Scientist: How does an antibody grip a surface that mixes nonpolar side chains, exposed backbone and charged arginines? That is the problem at this site on an HTH cro/C1-type domain-containing protein from Novosphingobium.

The target sequence is METAPTRYEALQQVAARFPSQQAMADAFGVSQPTIWRWLNQAKQIPPTFALLAESLTGISRHHLRPDIYPPEIPAAPARFCGVDHTGPLVAFNRGAALRDGASV

The starting Fv is VH: QVQLVQSGAEVKKPGSSVKVSCKASGYTFIIYEMHWVRQAPGQGLEWIGYIEPYDGYAEYNQNFKDKATITADESTNTAYMELSSLRSEDTAFYFCARATFEFDYWGQGTTVTVSS VL: DIQLTQSPSSLSASVGDRVTMSCKSSQSVLWSFFNLNKLAWYQQKPGKAPKLLIYWASSLESGVPSRFSGSGSGTDFTLTISSLQPEDIATYYCHQFHDGHTFGGGTKLEIK

Predicted starting complex, target first:
């Protein structure tokens, strides 16, 4: 049985979906040195960017940050899965336009 | 319910240091960045730096690299900013602010006064 | 470094007036991938922390009166108060978060 990717393997899978670190930086709205730091020093995606990474690449938030987004659990009432549950992008999600833009 | 509560006003002598705290509540502390902003009396806002509480990575405005040290304690949901080698020009209001991008919640501010 | 220049530095107007103020950046603050401007506006009253009014240049923060609006793109941005109220006396700051963090010098708004 294959095991789930580590946080670092999930981040590497995200990075692999872009032709360069600069292209990844442009998509995430950060500098290229920031992408380099994620890959080489932090070795996991910041919680702030887990949902954006999933939206851009399909790589699961549950693999990127299982500490924030635990693996599948029984459905909770919608209010428990609201904007603050998606936390890292609360300000990002206020405009909703970014979620629509991420589907580009 | 998101609240950022800062420590009380400080009066310091030149050459000393001060550590200002910012205690967060009402959200998951490690998800957001914590930023620090300075405002000298009658002046505008100046960004000092930030911390990612999750991993302790901090980044600073060039003007504050030798002045400020930003830390966080996940166990108490508290960010700290320490100012070293205080001078009279460091007299200001100091704010913490939560961010993903823009600063949506701010602490009430902490006055630091440096005088002999 | 991205510099933000706000104008005017101070502004005096009457209740009911339409008020505009400018924020100009030395470089574009556009996040081109999503076509979003990484610029916010804050209101600060004396002795208080700044309060977020506008984010992404034109999105109104929850709980902020609809008389406030933001516009602009790239390097040129405007905050507008459609009908000035007495409680709008404050200093207004723009803030870029495209490359590091920079605030404008502020526009102090007073009532005649």
């Amino acid at each position: 049985m294959e095991t789930a990717p580590t946080r670092y393997e999930a981040l590497q899978q995200v990075a692999a979906r872009f032709p360069s670190q600069q292209a990844m930086a442009d998509a995430f709205g950060v500098s290229q040195p920031t992408i380099w730091r994620w890959l080489n020093q932090a070795k996991q995606i910041p919680p702030t960017f887990a949902l954006l990474a999933e939206s851009l690449t399909g790589i699961s938030r549950h693999h990127l940050r299982p500490d924030i987004y635990p693996p599948e659990i029984p459905a909770a009432p919608a209010r428990f899965c609201g904007v603050d549950h998606t936390g890292p992008l609360v300000a990002f999600n206020r405009g909703a336009a970014l979620r629509d833009g991420a589907s580009v | 319910q998101v609240q950022l509560v800062q420590s009380g006003a400080e009066v310091k002598k030149p050459g000393s240091s001060v550590k200002v705290s910012c205690k967060a509540s009402g959200y998951t502390f490690i998800i957001y960045e914590m930023h620090w902003v300075r405002q000298a009396p009658g002046q505008g806002l100046e960004w000092i730096g930030y911390i990612e509480p999750y991993d302790g990575y901090a980044e600073y405005n060039q003007n504050f690299k030798d002045k400020a040290t930003i830390t966080a304690d996940e166990s108490t949901n508290t960010a700290y900013m320490e100012l070293s080698s205080l001078r009279s020009e460091d007299t200001a209001f100091y704010f913490c602010a939560r961010a993903t991008f823009e600063f949506d919640y701010w602490g009430q501010g902490t006055t630091v006064t440096v005088s002999s | 470094d991205i510099q933000l220049t706000q104008s005017p530095s101070s502004l005096s107007a009457s209740v009911g007036d339409r008020v505009t103020m400018s924020c100009k950046s030395s470089q574009s603050v556009l996040w081109s991938f999503f076509n979003l401007n990484k610029l916010a506006w804050y209101q600060q009253k004396p002795g208080k922390a700044p309060k977020l009014l506008i984010y992404w240049a034109s999105s109104l923060e929850s709980g902020v009166p609809s008389r406030f609006s933001g516009s602009g793109s790239g390097t040129d941005f405007t905050l507008t108060i459609s009908s000035l109220q007495p409680e709008d006396i404050a200093t207004y700051y723009c803030h870029q978060f495209h490359d590091g963090h920079t605030f404008g010098g502020g526009t102090k708004l007073e009532i005649k």

Colleague: Structures, and any gain, loss or retention of binding, are all computed rather than measured. Numbering is sequential along each chain. HC and LC mark the antibody's heavy and light chains, and unmarked residues are the target's. Each variant is compared with the parent, the best design so far.

Scientist: What comes of HC E52D in CDR-H2 with HC F101Y in CDR-H3?

Colleague: That variant is a poorer predicted binder. The shorter acid keeps the salt bridge to R37, while the tyrosine still lies against F49 and adds a hydrogen bond to the F28 backbone. These contacts don't explain the decline.

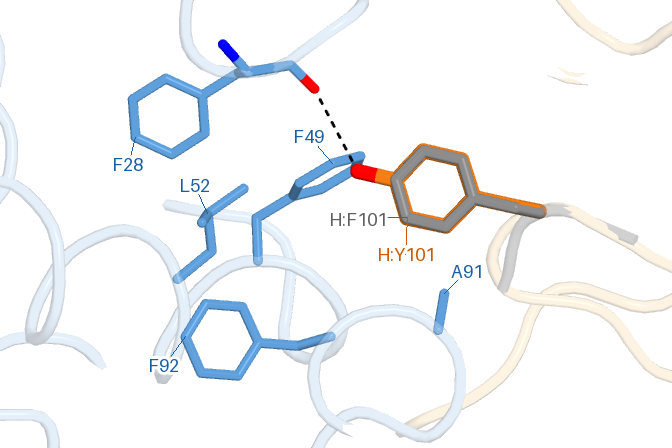
HC F101Y near F28, F49 and L52, with the old side chain gray, the new one orange and target residues blue. These views use one predicted model apiece and draw its polar contacts as dashes; the text counts only contacts that most of the models share.

Scientist: And HC A99S, in CDR-H3?

Colleague: The predicted effect is neutral. The alanine has no stable contact, and the serine only grazes T48 as the pose moves. The parent stays.

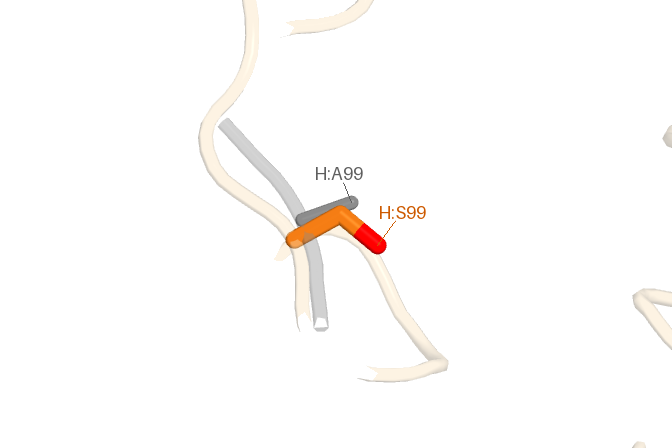
HC A99S, with no target residue near enough to draw.

Scientist: What about HC Y105F, in the same loop?

Colleague: Predicted binding is about unchanged, so it isn't kept. The pose shifts, but neither ring engages the target, which suggests the hydroxyl is dispensable.

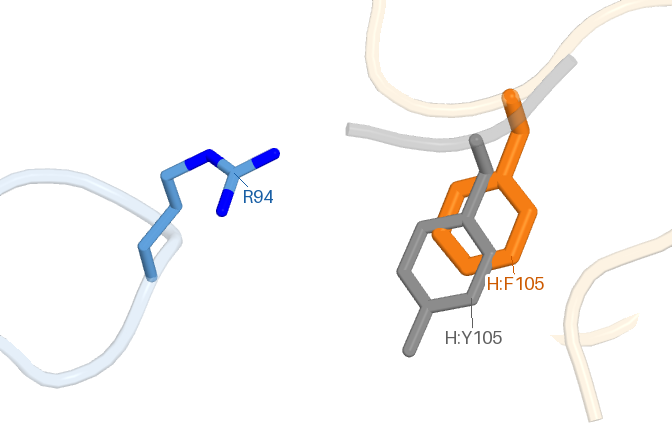
HC Y105F with the target's R94.

Scientist: How does LC F34R fare in CDR-L1?

Colleague: It is predicted to bind about as tightly, and the parent stands. Packing on L52 gives way to contact with G95, including a backbone hydrogen bond, and in the altered pose HC I31 reaches F92. The gains may simply offset the loss.

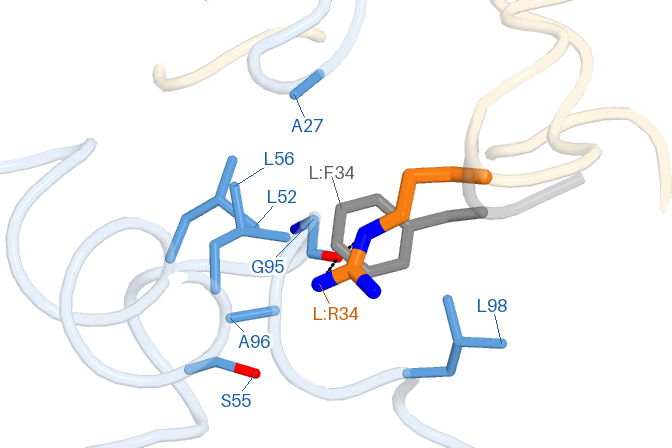
LC F34R among A27, L52, L56 and G95.

Scientist: Suppose HC F101M is paired with LC F34T?

Colleague: The predicted effect is negative. Rings that rested on F49 and L52 become a methionine brushing F28 and F49 and a threonine brushing L98. Lost nonpolar packing is a likely cause, though either replacement could be responsible.

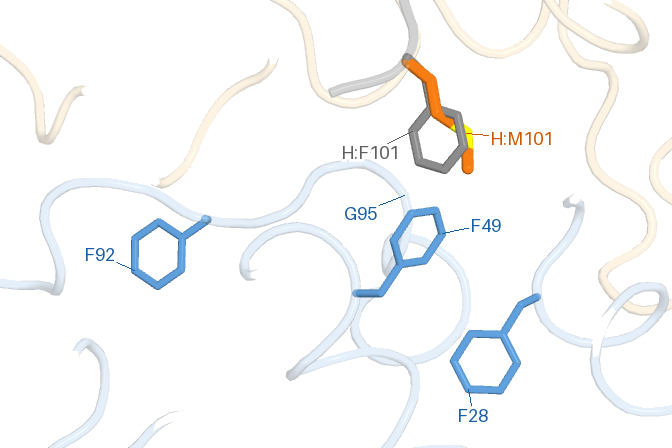
HC F101M near F28, F49 and F92.

Scientist: And HC E52T with HC Y54T, both in CDR-H2?

Colleague: That is a far poorer predicted binder. The R37 salt bridge goes, as does the tyrosine's packing on Q44, P47 and R65. The pose changes, leaving HC T52 on P47 and HC T54 on I68. Small threonines presumably can't supply the missing charge and surface.

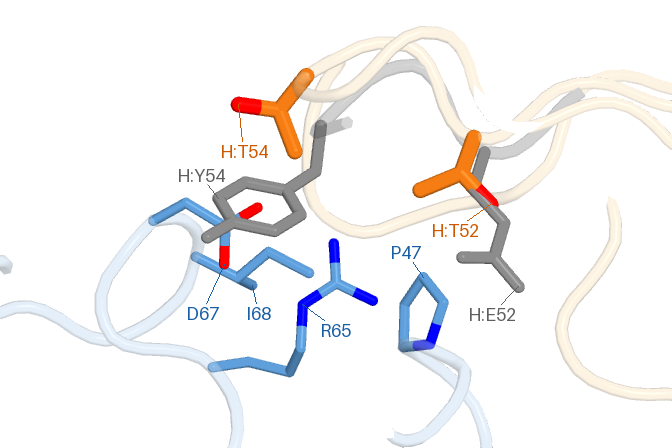
HC E52T and Y54T near P47, R65 and I68, with the old binder overlaid on the new pose.

Scientist: What about HC F101Y with its neighbor HC E102Y?

Colleague: This variant is predicted to bind more tightly and becomes the parent. HC Y101 keeps the F49 packing and bonds to the F28 backbone, while HC Y102 skims R94, where the glutamate had no lasting contact. LC F33 gains D26, and LC W31 loses L52. HC F101Y also appeared in a losing pair, so it can't take the credit alone.

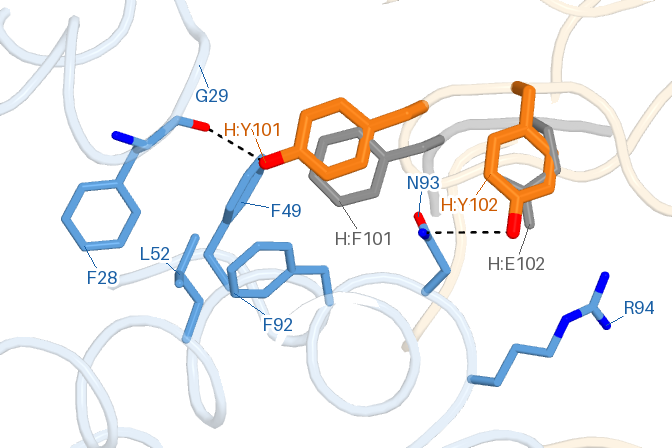
HC F101Y and E102Y near F28, F49 and R94.

Scientist: What does LC F33W do in CDR-L1?

Colleague: The predicted effect is neutral, so it isn't adopted. The larger ring adds F18 to its contacts with D26, A27 and L56, and LC W31 regains L52. Extra contact need not bring a predicted gain.

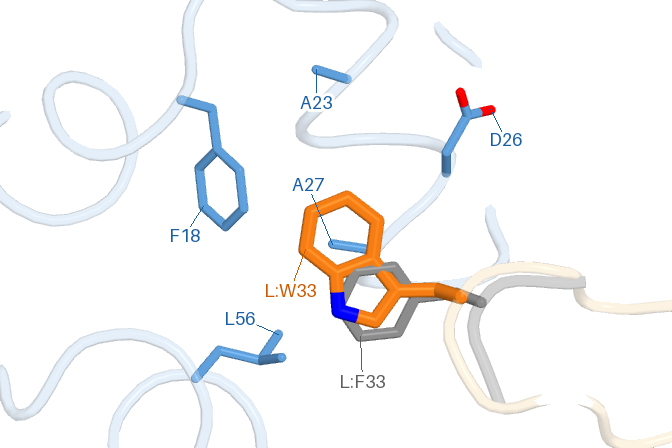
LC F33W beside F18, D26, A27 and L56.

Scientist: And HC Y54W?

Colleague: It is a better predicted binder, and the new parent. Tryptophan keeps the tyrosine's current contacts with Q44, P46 and P47 and extends to A42, although HC I31 leaves P47. Proline rings pack well against aromatic faces, which may favor the broader indole.

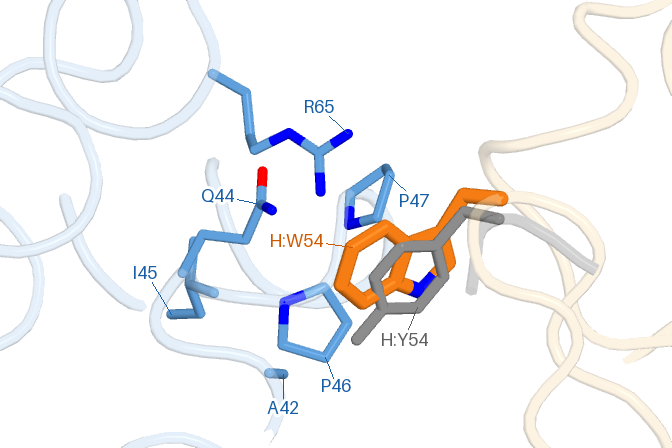
HC Y54W beside A42, Q44, P46 and P47.

Scientist: How about HC Y101N with the framework replacement LC Y55R?

Colleague: The pair is predicted to bind more weakly. Asparagine loses both the F49 packing and the F28 bond, and the pose shifts, breaking HC I31's hydrogen bonds to T48. Neither residue at LC 55 makes steady contact here, so the missing HC ring is the likelier cause.

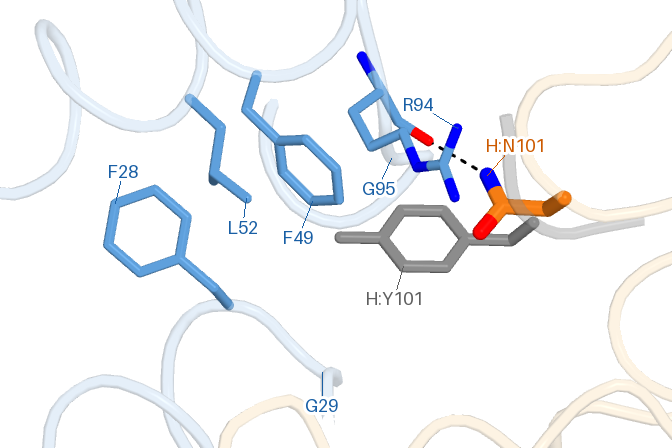
HC Y101N near F28, G29 and F49.

Scientist: What happens with HC Y102G plus LC E61Q in CDR-L2?

Colleague: The predicted effect is strongly negative. In this parent HC Y102 rests on R94, a contact glycine can't make. The binder moves, and HC I31 and HC T100 lose their hold on T48. LC 61 has no stable contact either way. Glycine may also loosen CDR-H3.

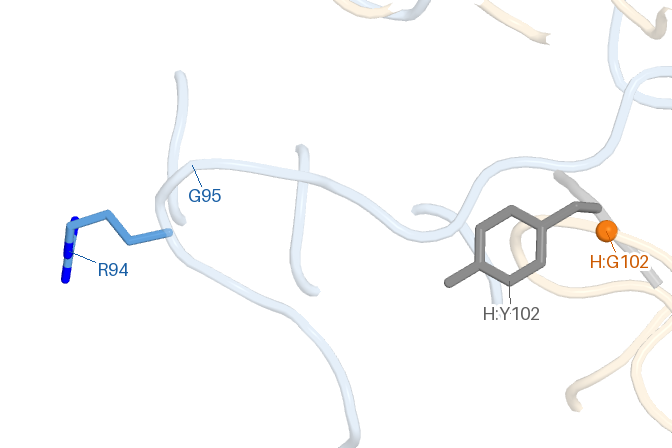
HC Y102G near R94 and G95.

Scientist: And LC W31D, in CDR-L1?

Colleague: Predicted binding is weaker. Tryptophan bonds to the D26 backbone and covers A27, F28 and G29, whereas aspartate hardly reaches D26 and G29. The pose moves, and LC F34 trades L52 for A27. A small acid probably suits this patch poorly, especially beside the acidic D26.

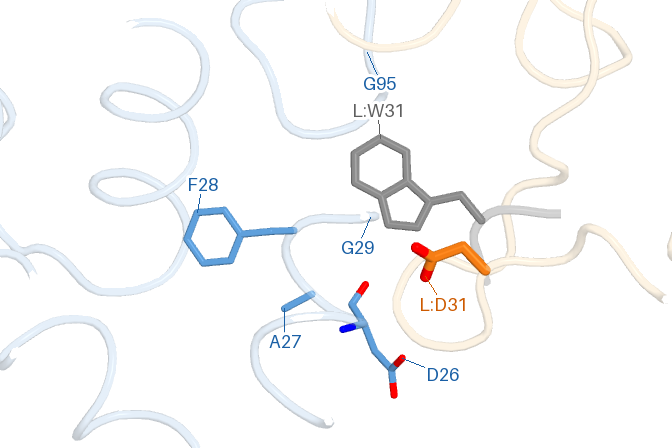
LC W31D near D26, A27, F28 and G29.

Scientist: What if HC W54Y accompanies HC Y102G?

Colleague: That variant is predicted to bind much more weakly. Contacts with A42 and R94 disappear, and the shifted pose costs HC Y101 its F28 bond and HC T100 its packing on T48. Both variants with HC Y102G fall sharply, which implicates it without isolating it.

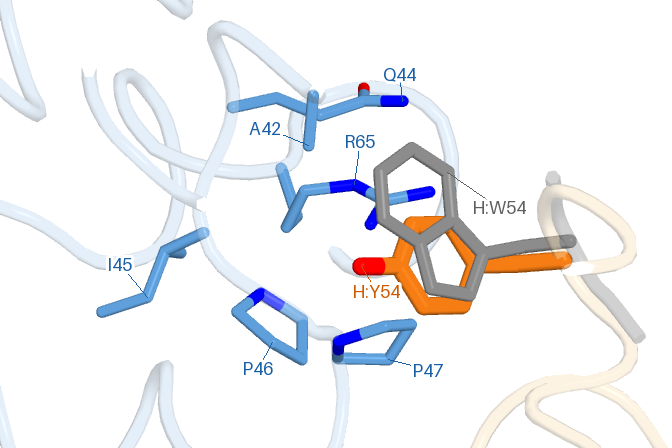
HC W54Y beside A42, Q44, P46 and P47.

Scientist: How do HC Y32D in CDR-H1 and LC K38R in CDR-L1 fare together?

Colleague: They give a much poorer predicted binder. Arginine keeps lysine's packing and backbone bond at G29. The tyrosine only grazes T48 and G87, and the aspartate only T48. Such small contact changes leave the drop unexplained.

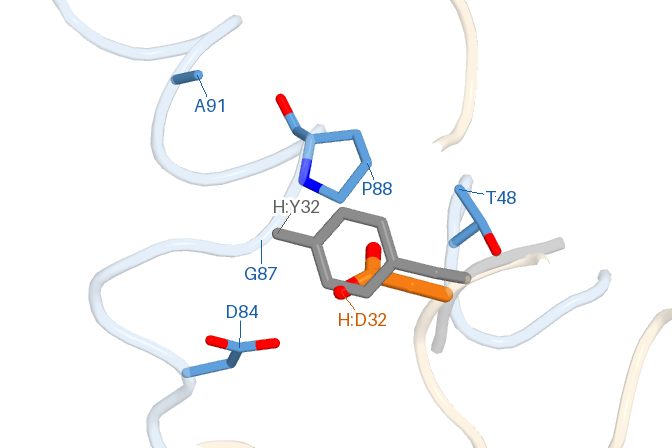
HC Y32D near T48, D84 and G87.

Scientist: And LC W31N with LC W56Q in CDR-L2?

Colleague: The predicted effect is large and negative. Asparagine preserves the D26 backbone bond but loses the packing from A27 to G29. The glutamine just brushes N93, where tryptophan had no steady contact. As the pose shifts, the I68 and L52 contacts go too. The hydrogen bond alone seems insufficient, though LC W56Q may share the blame.

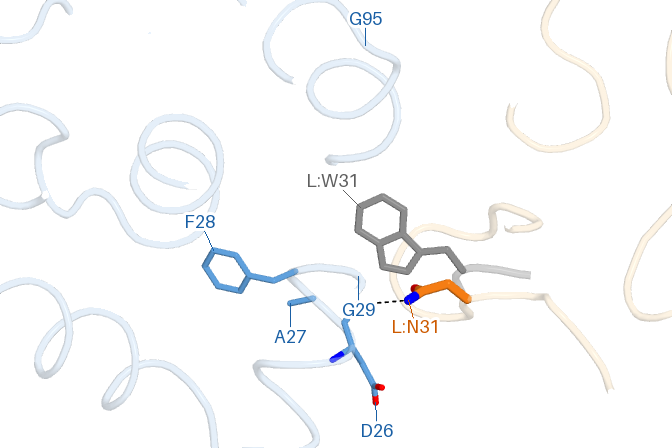
LC W31N near D26, A27, F28 and G29.

Scientist: What about HC E52N by itself?

Colleague: It is predicted to bind more weakly. The neutral amide loses the R37 salt bridge and finds no other partner, and the pose changes. Charge probably matters here. Given the earlier aspartate variant, glutamate's reach may matter too.

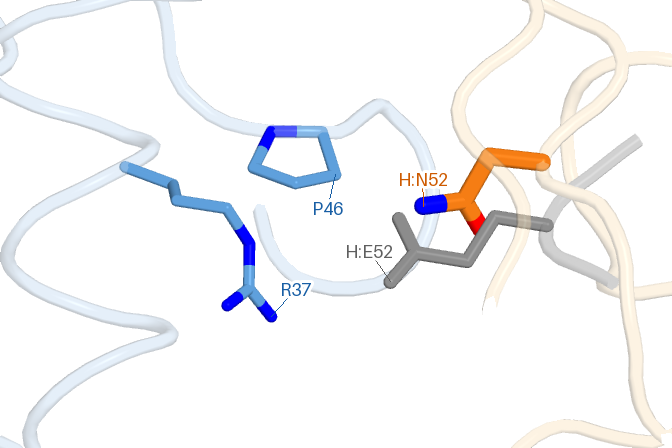
HC E52N near R37 and P46.

Scientist: And HC E33M in CDR-H1 with HC A99S?

Colleague: The predicted effect is positive, and both are kept. Glutamate scarcely meets T48, whereas methionine nestles against T48 and F49. HC 99 has no stable contact before or after. The pose shifts, costing HC W54 its A42 and Q44 contacts and HC I31 one bond to T48. Since HC A99S alone was neutral on an earlier parent, a nonpolar side chain replacing a charge beside F49 is the likelier explanation.

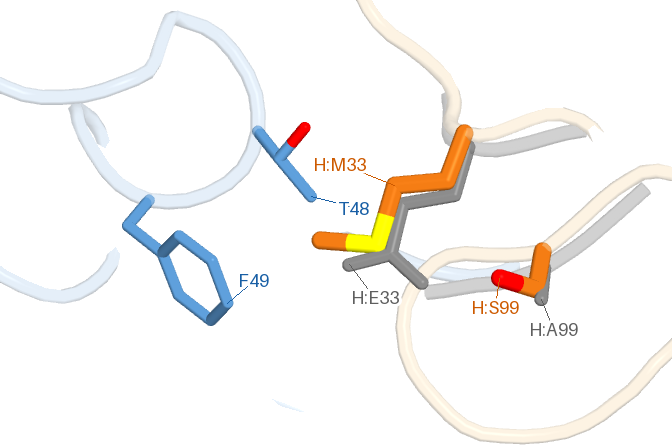
HC E33M and A99S with the target's T48 and F49.

Scientist: Which design is best overall?

Colleague: The one carrying HC E33M, Y54W, A99S, F101Y and E102Y. It is a far better predicted binder than the start, with a confidently modelled interface.

Its sequence is VH: QVQLVQSGAEVKKPGSSVKVSCKASGYTFIIYMMHWVRQAPGQGLEWIGYIEPWDGYAEYNQNFKDKATITADESTNTAYMELSSLRSEDTAFYFCARSTYYFDYWGQGTTVTVSS VL: DIQLTQSPSSLSASVGDRVTMSCKSSQSVLWSFFNLNKLAWYQQKPGKAPKLLIYWASSLESGVPSRFSGSGSGTDFTLTISSLQPEDIATYYCHQFHDGHTFGGGTKLEIK

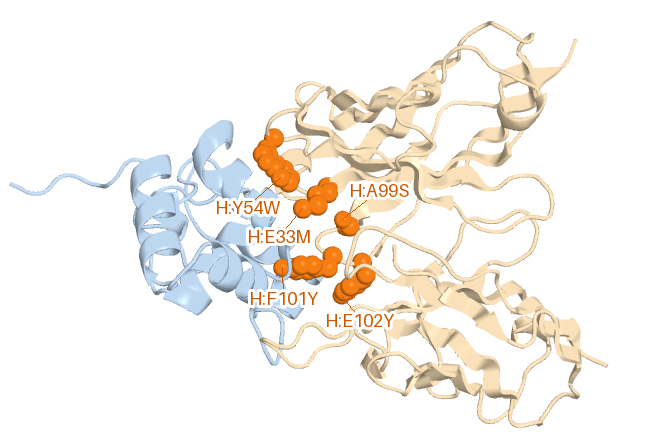
The final complex, with the target pale blue, the binder pale orange and changed side chains as orange spheres.

Scientist: So what does this target want from a binder?

Colleague: The predictions favor large aromatics at three places: HC W54 on P46 and P47, HC Y101 on F49 with a bond to the F28 backbone, and LC W31 across D26 to G29. Nonpolar side chains fill in, with HC M33 on T48 and F49, HC I30 and I31 on I68, and LC F33 and F34 on L56 and L52.

The arginines take acids and rings. R37 pairs with HC E52 and D55 and lies against HC Y57, while R94 meets LC E61 and Y55 in the final model. Tyrosine also appears favored at HC 102, although it has no steady contact in that model.

The predictions disfavor neutralizing HC E52, putting glycine at HC 102, and swapping the three main aromatics for small polar residues. Nor is bulk always rewarded, since enlarging LC F33 brings no predicted gain.